Mutating a minibinder against a head-tail adaptor protein

The target was a head-tail adaptor protein from the Terrabacteria group.

Target sequence: MGYFTNLLTQRAVLKTVNGSDSDGRPNIIALDEIDCRIEFKHSLTVNSQGQELTSSGRLYTESVVKVDDILEIKDKEFKVINVNPYYPLADSICAVNEVYFA

Starting minibinder sequence: SKRELVKRLVDEVLKKAREVGIEEFEDIEAFYPKDDSIPVLVFVKAKGDPEEVVEKLKRIPEVKDAYFEPDDGYITFSLKPVNPHMLVKN

The predicted pose of the binder on its target:
Amino acid sequence: MGYFTNLLTQRAVLKTVNGSDSDGRPNIIALDEIDCRIEFKHSLTVNSQGQELTSSGRLYTESVVKVDDILEIKDKEFKVINVNPYYPLADSICAVNEVYFA
Amino acid sequence: SKRELVKRLVDEVLKKAREVGIEEFEDIEAFYPKDDSIPVLVFVKAKGDPEEVVEKLKRIPEVKDAYFEPDDGYITFSLKPVNPHMLVKN
């Protein structure tokens, strides 16, 4: 277990989305509690299409997260708007995802 | 390699941190992005007043942003990309 894992002391619920259901709402296919580090700080992020997006916050997690997934943090839901994969310099620790939500 | 370039950048920034009066960090975890246009990410455990360390880190030209998280006691800081379009030195 890498040292960075000890920084992931917070919890969120990741609702994995696959398309929409028959009513046009997000089709939630999984619910998982994830270990994370959450920073509630309004910031700009630039997605893979070059668009500047305004976020309500970001979190760091080792879990797989995709744009349009839903995060439940302290009983409030947020939509994932950008995900930036990061690789460690040290071989003994795992990759991490920087996840922006709004 | 990108990993080697990032390692040199982090090492240079750590040297500059000592020059601005930041005590040697207890723990350092650095990450480089898949997308070369995104800043390099570093998590550190600092000695002394973390808000003073954040202010000193912001004096370093390579540092884009710095943030102290009281819940775990770590400072997160990011480093400006060497080349915003590409992290390529060729």
């Amino acid at each position: 277990m890498g040292y960075f894992t000890n920084l992931l002391t917070q919890r969120a619920v990741l609702k994995t989305v696959n398309g929409s259901d028959s009513d046009g709402r997000p089709n939630i296919i999984a619910l998982d509690e994830i270990d994370c580090r959450i920073e509630f700080k309004h910031s700009l992020t630039v997605n893979s299409q070059g668009q500047e997006l305004t976020s309500s916050g970001r979190l760091y997690t080792e879990s797989v997260v995709k744009v349009d997934d839903i995060l439940e943090i302290k009983d409030k839901e947020f939509k994932v708007i950008n995900v930036n994969p990061y690789y460690p310099l040290a071989d003994s620790i795992c990759a991490v995802n920087e996840v922006y939500f709004a | 390699s990108k990993r080697e370039l990032v390692k040199r950048l982090v090492d240079e920034v750590l040297k500059k941190a000592r020059e601005v009066g930041i005590e040697e960090f207890e723990d350092i975890e650095a990450f480089y992005p898949k997308d070369d246009s995104i800043p390099v990410l570093v998590f550190v455990k600092a000695k002394g007043d973390p808000e003073e360390v954040v202010e000193k880190l912001k004096r370093i030209p390579e540092v884009k942003d710095a943030y102290f998280e009281p819940d775990d006691g770590y400072i997160t800081f990011s480093l400006k990309p060497v080349n915003p379009h590409m992290l390529v030195k060729n």

Every structure and binding effect described here was predicted by computation, not measured.

Round 1. The mutation Y32L replaced a tyrosine in the binder's first strand that formed a backbone hydrogen bond with target Tyr87 and lay against Tyr87, Pro88 and Leu89. It was predicted to be neutral, so the starting design remained the running best. Leucine kept the backbone bond but packed only against target Leu89, suggesting that the main-chain pairing mattered more here than the aromatic ring.

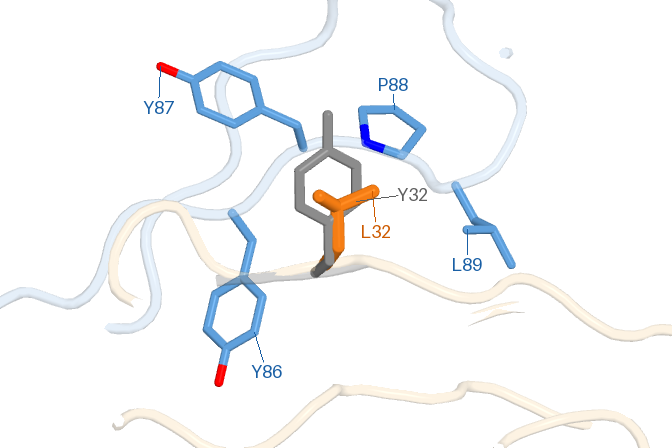
Y32L beside target Tyr86, Tyr87, Pro88 and Leu89, with the old side chain gray, the new one orange and target residues blue. Each close-up shows one of several predicted models, with close polar atoms joined by dashes; a bond that most other predictions lack is treated as absent in the text.

Round 2. D27E lengthened binder Asp27, a first-strand residue that only grazed target Tyr3. Predicted affinity was essentially unchanged, and the mutation was set aside. Glu27 made no lasting contact with the target. New interactions appeared elsewhere, including a salt bridge from binder Asp65 to target Arg58, but brought no evident advantage.

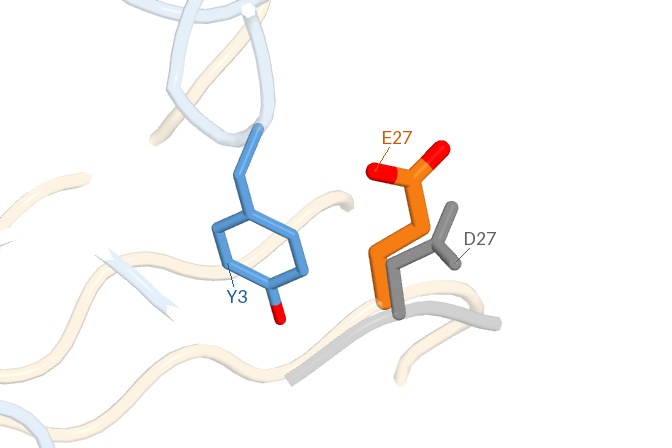
D27E near target Tyr3.

Round 3. Y67F/T76V removed a hydroxyl from each of two binder residues. Tyr67, in the third strand, rested against target Glu39, while Thr76, in the fourth, hydrogen-bonded to target Arg37 and Glu39. The predicted effect was negative, and neither mutation was kept. Phe67 preserved the packing, but Val76 hardly reached either charged residue. Losing the threonine's hydrogen bonds was a plausible cause, although the mutations were not tested separately.

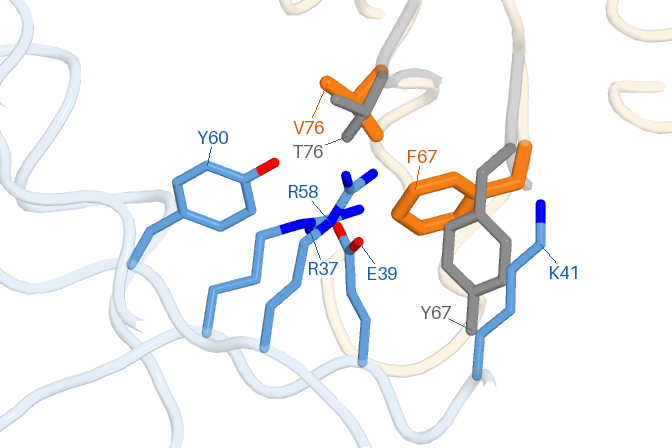
Y67F/T76V with target Arg37, Glu39, Lys41, Arg58 and Tyr60.

Round 4. F31L/I38L placed leucines in the binder's first strand and the following loop. Phe31 had touched target Phe4, Tyr86, Tyr87, Pro88, Ile93 and Val96, and binder Ile38 had touched target Asn84 and Tyr86. Predicted affinity increased greatly, and the double mutant became the running best. Leu31 nestled among target Phe4, Tyr86, Pro88 and Val96, while Leu38 retained only the Asn84 contact. Binder Tyr32 gained a hydrogen bond to target Ser92, and binder Arg3 traded its salt bridge with target Asp91 for a hydrogen bond to the Ala90 backbone. Since both leucines touched fewer residues than their predecessors, the gain may have come from a better fit, but neither could be credited alone.

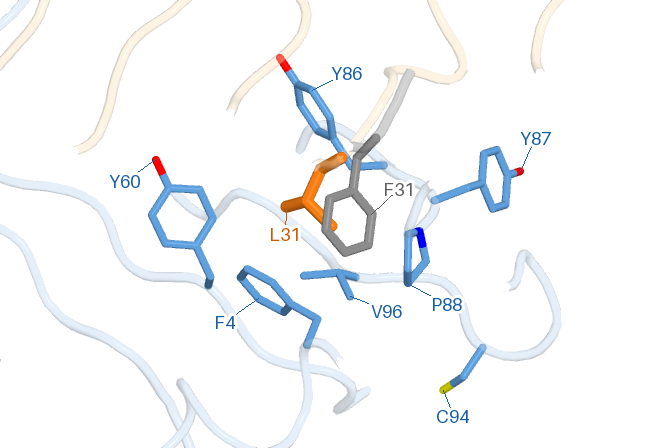
F31L among target Phe4, Tyr60, Tyr86, Tyr87, Pro88, Cys94 and Val96.

Round 5. D27I put a branched hydrophobic side chain in place of binder Asp27, which had no stable target contact in the running best. The mutation was predicted to be deleterious and was dropped. Ile27 reached target Met1, and its binder neighbors Ile28 and Glu29 gained contacts with target Leu7 and Pro88, respectively. These additions did not explain the result, though removing a charge from a probably exposed site may have been costly.

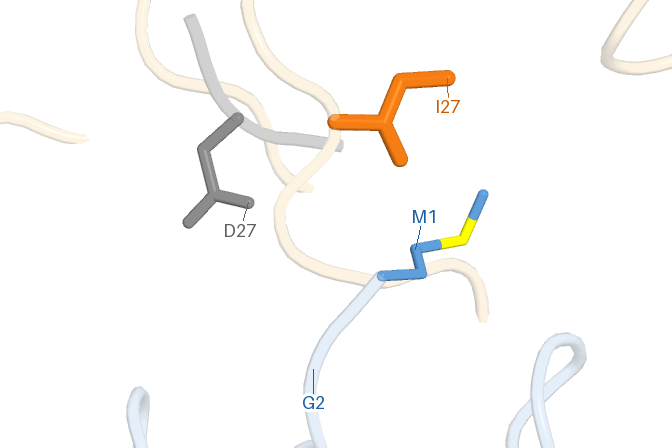
D27I next to target Met1 and Gly2.

Round 6. In F43L/Y74F, both mutations lay in the binder's sheet. Phe43, in the second strand, covered target Phe4, Leu7, Arg37 and Tyr60, and Tyr74, in the fourth, touched target Leu7. Predicted affinity decreased, leaving the running best unchanged. Phe74 still met Leu7, but Leu43 no longer reached target Tyr60. The smaller side chain may have underfilled this patch, although the missing hydroxyl at position 74 could also have contributed.

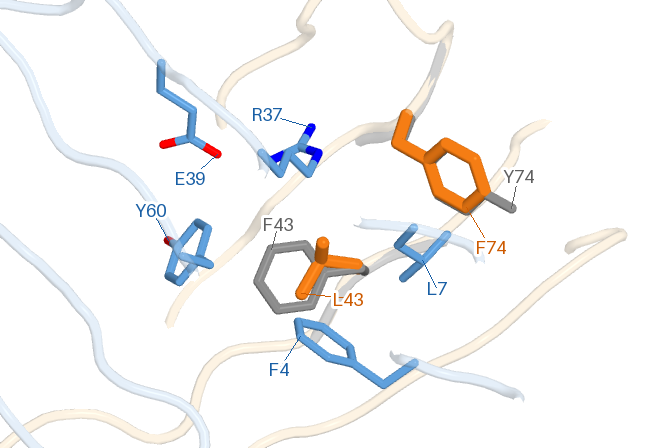
F43L/Y74F facing target Phe4, Leu7, Arg37, Glu39 and Tyr60.

Round 7. D27F introduced an aromatic ring at binder Asp27, which lacked a regular partner on the target. Its predicted effect was negative, and aspartate stayed. Phe27 found no partner either, and among several shifts elsewhere, binder Val10 lost contact with target Leu89. As with isoleucine, a nonpolar group seemed poorly suited to a position that offered little chance of burial.

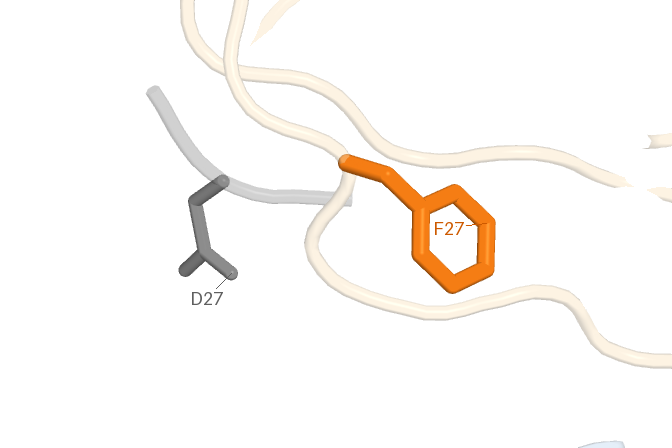
D27F, with the old binder laid onto the new pose and no target residue close enough to be drawn.

Round 8. L38E/Y74F made the binder's loop more acidic at Leu38, which lay against target Asn84, and removed the hydroxyl from binder Tyr74, which lay against target Leu7. The pair was predicted to be deleterious and was not adopted. Phe74 kept its contact, whereas Glu38 lost the Asn84 packing and brought a negative charge close to target Glu98. Repulsion was a likely reason, but Y74F had now appeared in two unfavorable pairs and could not be assumed harmless.

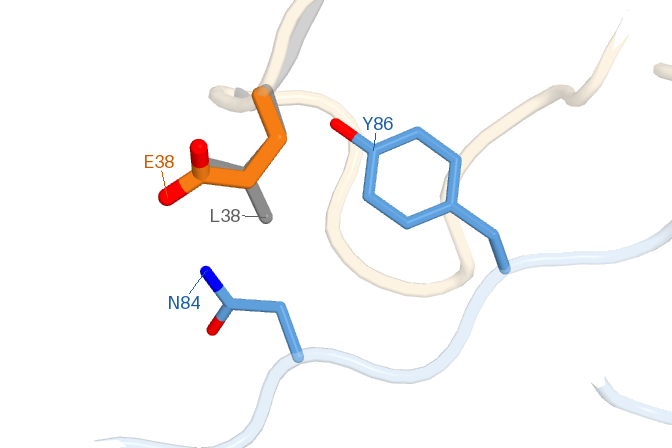
L38E beside target Asn84 and Tyr86.

Round 9. P33E replaced the proline at the end of the binder's first strand, which sat against target Tyr86. Predicted affinity decreased sharply, so proline was retained. Glu33 still touched Tyr86, but binder Lys34 lost its packing and backbone hydrogen bond with target Pro85, and the backbone of binder Pro39 lost its bond to Tyr86. Proline restricts main-chain rotation, and here it probably held the adjoining loop in a shape that allowed both bonds.

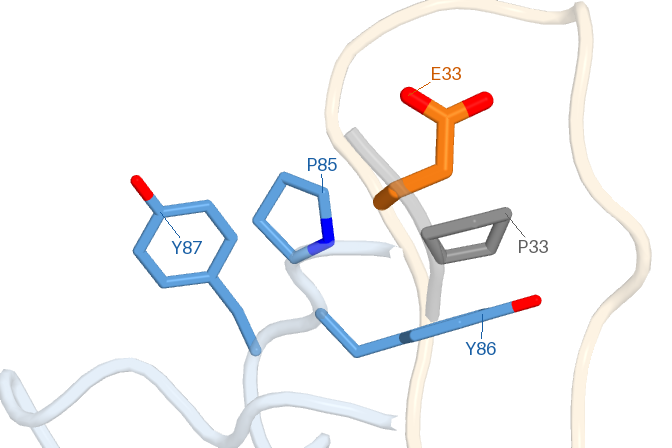
P33E alongside target Pro85, Tyr86 and Tyr87.

Round 10. F43D exchanged binder Phe43, which spanned target Phe4, Leu7, Arg37 and Tyr60, for a short acidic residue. The predicted effect was strongly negative, and the mutation was discarded. Asp43 formed a salt bridge with Arg37 and still touched Leu7, but it lost both aromatic partners, while binder Leu31 lost target Val96. An ion pair apparently could not repay the cost of giving up that packing and placing a charge in a largely hydrophobic patch.

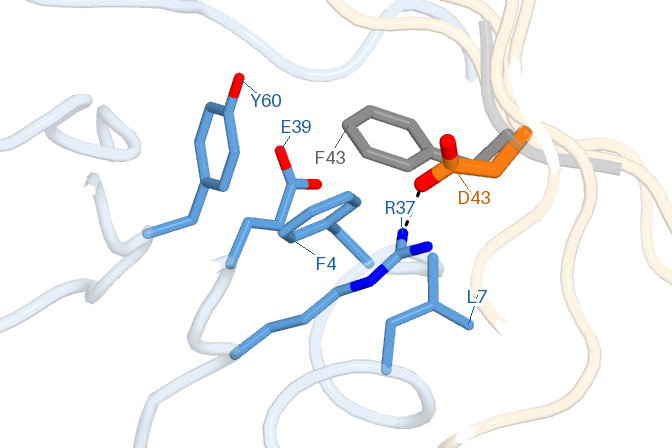
F43D with target Phe4, Leu7, Arg37, Glu39 and Tyr60.

Round 11. D72Y altered a binder loop residue that formed a salt bridge with target Arg37. Predicted affinity stayed about level, and the running best stood. Tyr72 packed against target Gln10 and Arg37 and hydrogen-bonded to Gln10 and the backbone of target Ile38. These interactions may have roughly compensated for the lost salt bridge.

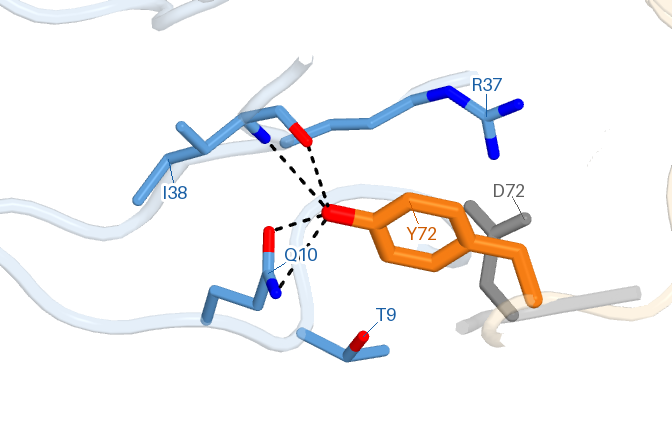
D72Y near target Thr9, Gln10, Arg37 and Ile38.

Round 12. D27R reversed the charge of binder Asp27, still without a stable target contact. This was predicted to be neutral and was not carried forward. Arg27 merely brushed target Asn6. With glutamate and arginine tolerated, and isoleucine and phenylalanine disfavored, the position appeared to prefer a water-compatible side chain of either charge.

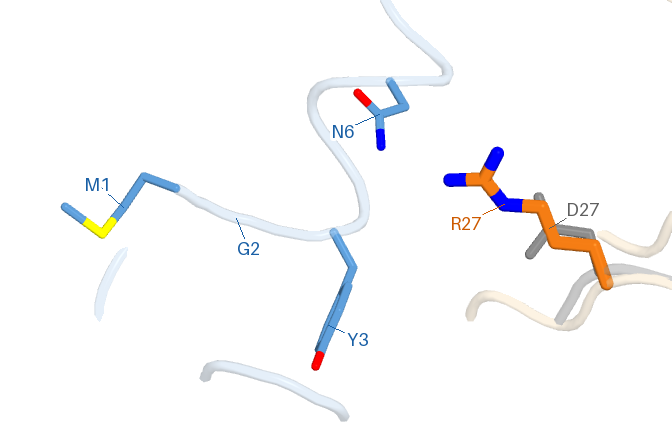
D27R with target Met1, Gly2, Tyr3 and Asn6.

Round 13. E29F replaced a glutamate in the binder's first strand that hydrogen-bonded to the backbone of target Gly2 and lay across Gly2, Tyr3, Phe4 and Leu7. The mutation was predicted to be beneficial and joined F31L/I38L in the running best. Phe29 covered the same residues without that hydrogen bond, while binder Ile28 gained a backbone bond to Gly2. Farther away, binder Tyr67 gained hydrogen bonds to target Glu39 and Arg58, and binder Thr76 lost its bond to target Arg37. The ring probably suited the target's largely nonpolar N-terminal segment better than a carboxylate had.

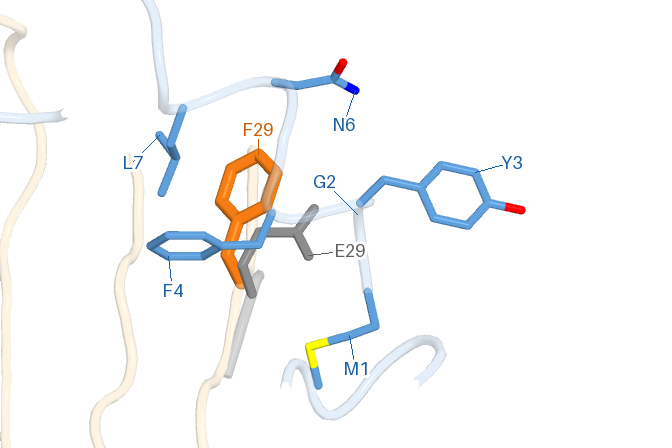
E29F against target Met1, Gly2, Tyr3, Phe4, Asn6 and Leu7.

Round 14. V82K/P84M changed two loop residues near the binder's C-terminus, neither in sustained contact with the target. The predicted effect was negligible, and both were left as before. Lys82 and Met84 also stayed clear of the interface, which probably explained why their chemistry mattered so little.

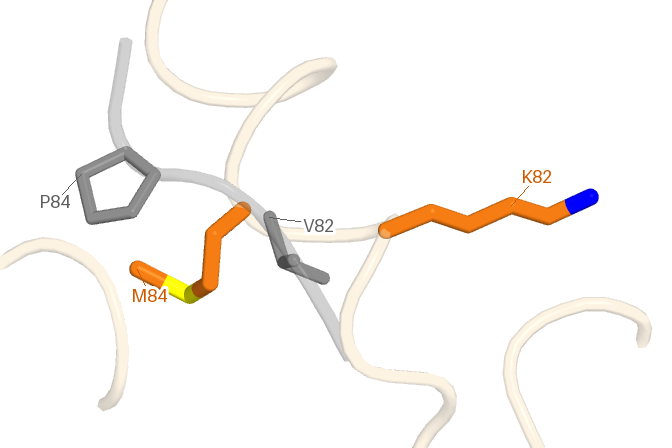
V82K/P84M, with no target residue close enough to be drawn.

Round 15. F29K substituted lysine for the binder ring lying over target Gly2, Tyr3, Phe4 and Leu7. Predicted affinity decreased, and Phe29 was kept. Lys29 maintained all but the Gly2 contact. Binder Ile28 lost target Met1, and binder Arg3 shifted from target Leu89 toward Ala90 and Asp91. Both an acidic and a basic residue had now fared worse than phenylalanine, supporting a preference for a hydrophobic side chain at position 29.

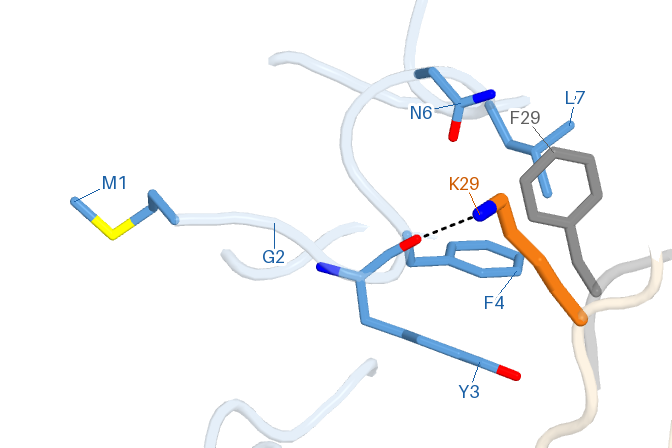
F29K against target Met1, Gly2, Tyr3, Phe4, Asn6 and Leu7.

Round 16. L31F/Y32W enlarged adjacent binder residues. Leu31 by now touched target Phe4, Tyr60, Tyr86, Pro88 and Val96, while Tyr32 lay along target Tyr87 to Leu89, hydrogen-bonding to Ser92 and the Tyr87 backbone. The combination was predicted to be deleterious and was rejected. Phe31 gained target Tyr87 and Ile93 but lost Tyr60, and Trp32 kept the backbone bond but lost Pro88 and Ser92. Binder Ile28 also parted from target Met1 and Gly2. Extra bulk may have unseated the strand, in keeping with round 4, although position 31 again was not changed alone.

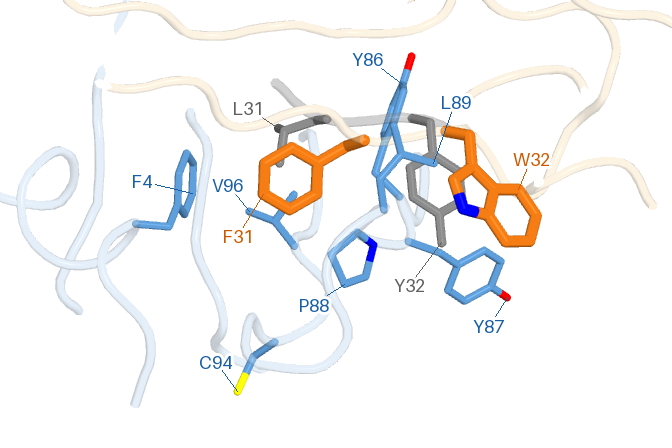
L31F/Y32W among target Phe4, Tyr86, Tyr87, Pro88, Leu89, Cys94 and Val96.

Round 17. Y74E placed an acid in the binder's fourth strand, where Tyr74 touched target Leu7. There was no appreciable change in predicted affinity, so tyrosine remained. Glu74 gave up Leu7 and formed a salt bridge with target Arg37, apparently an even exchange. The contrast with F43D suggested that pairing with Arg37 was acceptable where it sacrificed little packing.

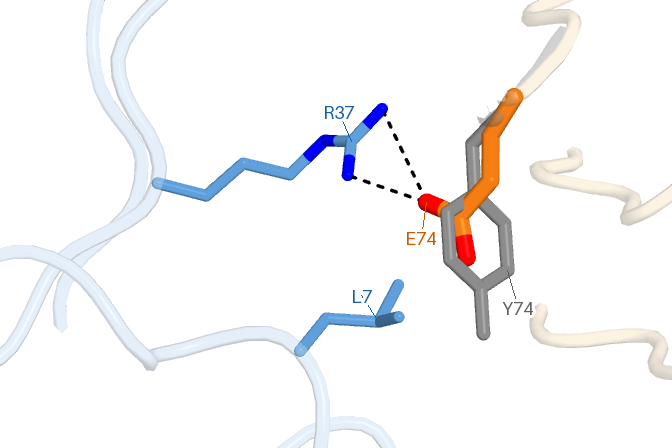
Y74E beside target Leu7 and Arg37.

Round 18. V6L/F43Y enlarged binder Val6, which met target Leu89 from the first helix, and added a hydroxyl to binder Phe43, which met target Phe4, Leu7, Arg37 and Tyr60. A large decrease in predicted affinity followed, and neither mutation was retained. Leu6 scarcely touched Leu89, and Tyr43 lost Tyr60. Hydrogen bonds from binder Tyr32 to target Ser92 and from binder Thr76 to target Glu39 also disappeared. Either mutation could have disturbed the fit, though every replacement of Phe43 had lost the Tyr60 contact.

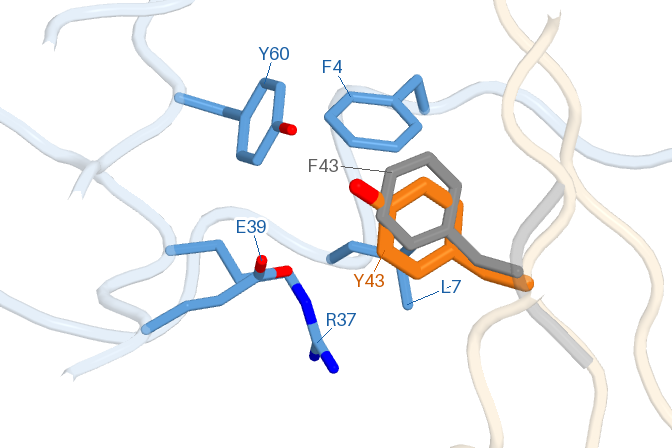
F43Y facing target Phe4, Leu7, Arg37, Glu39 and Tyr60.

Round 19. K34M removed the charge from binder Lys34, a loop residue that formed a backbone hydrogen bond with target Pro85 and rested against Pro85 and Tyr87. The mutation was predicted to be neutral and was not kept. Met34 reproduced all these contacts, implying that they relied on the backbone and a long side chain more than on the charge.

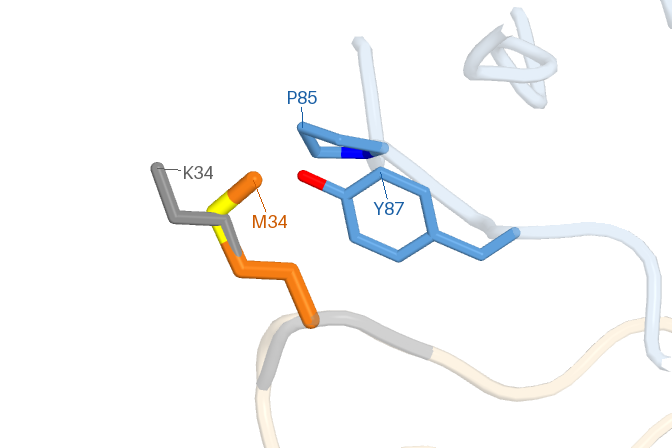
K34M next to target Pro85 and Tyr87.

The best design overall was F31L/I38L/E29F, reached in round 13. Its predicted affinity was far higher than that of the starting design, and its interface was modelled with confidence.

Final minibinder sequence: SKRELVKRLVDEVLKKAREVGIEEFEDIFALYPKDDSLPVLVFVKAKGDPEEVVEKLKRIPEVKDAYFEPDDGYITFSLKPVNPHMLVKN

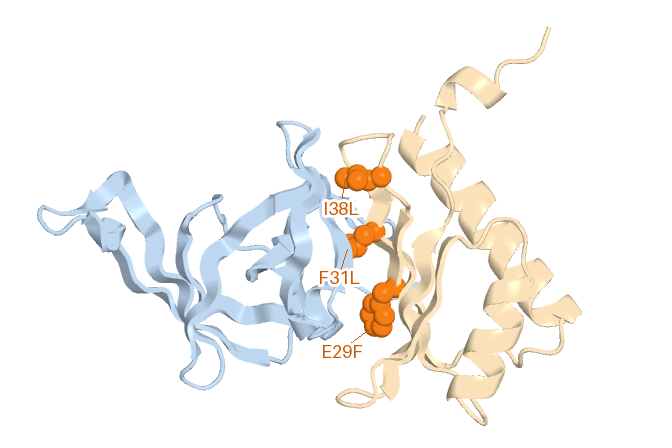
The whole final complex, with the target pale blue, the binder pale orange and side chains that differ from the start as orange spheres.

Against this target, the predictions favor a binder strand and loop that pair with the target backbone, through binder Ala30, Tyr32 and Lys34 opposite target Leu89, Tyr87 and Pro85. Proline at binder position 33 appears to support this arrangement, whereas 32 tolerates leucine and 34 methionine. The favored hydrophobic side chains are phenylalanine at binder position 29, over the target's N-terminal segment, and at 43, reaching target Phe4, Leu7 and Tyr60. Leucines at binder positions 31 and 38 are favored as a pair. Around this center, the best model keeps binder Val6 against target Leu89, hydroxyls at binder positions 67 and 76 facing target Glu39, and binder Asp65 and Asp72 paired with target Lys41 and Arg37.

The predictions argue against charged residues at binder position 29, an acid at 33 or 43, and hydrophobic residues at 27. Less certainly, because the evidence comes from paired mutations, they disfavor an acid at 38, extra bulk at 31 and 32, leucine or tyrosine at 43, and removal of the hydroxyls at 67 and 76. Binder positions 72 and 74 each accept either an acid or tyrosine, and changes away from the interface at 82 and 84 offer no predicted gain.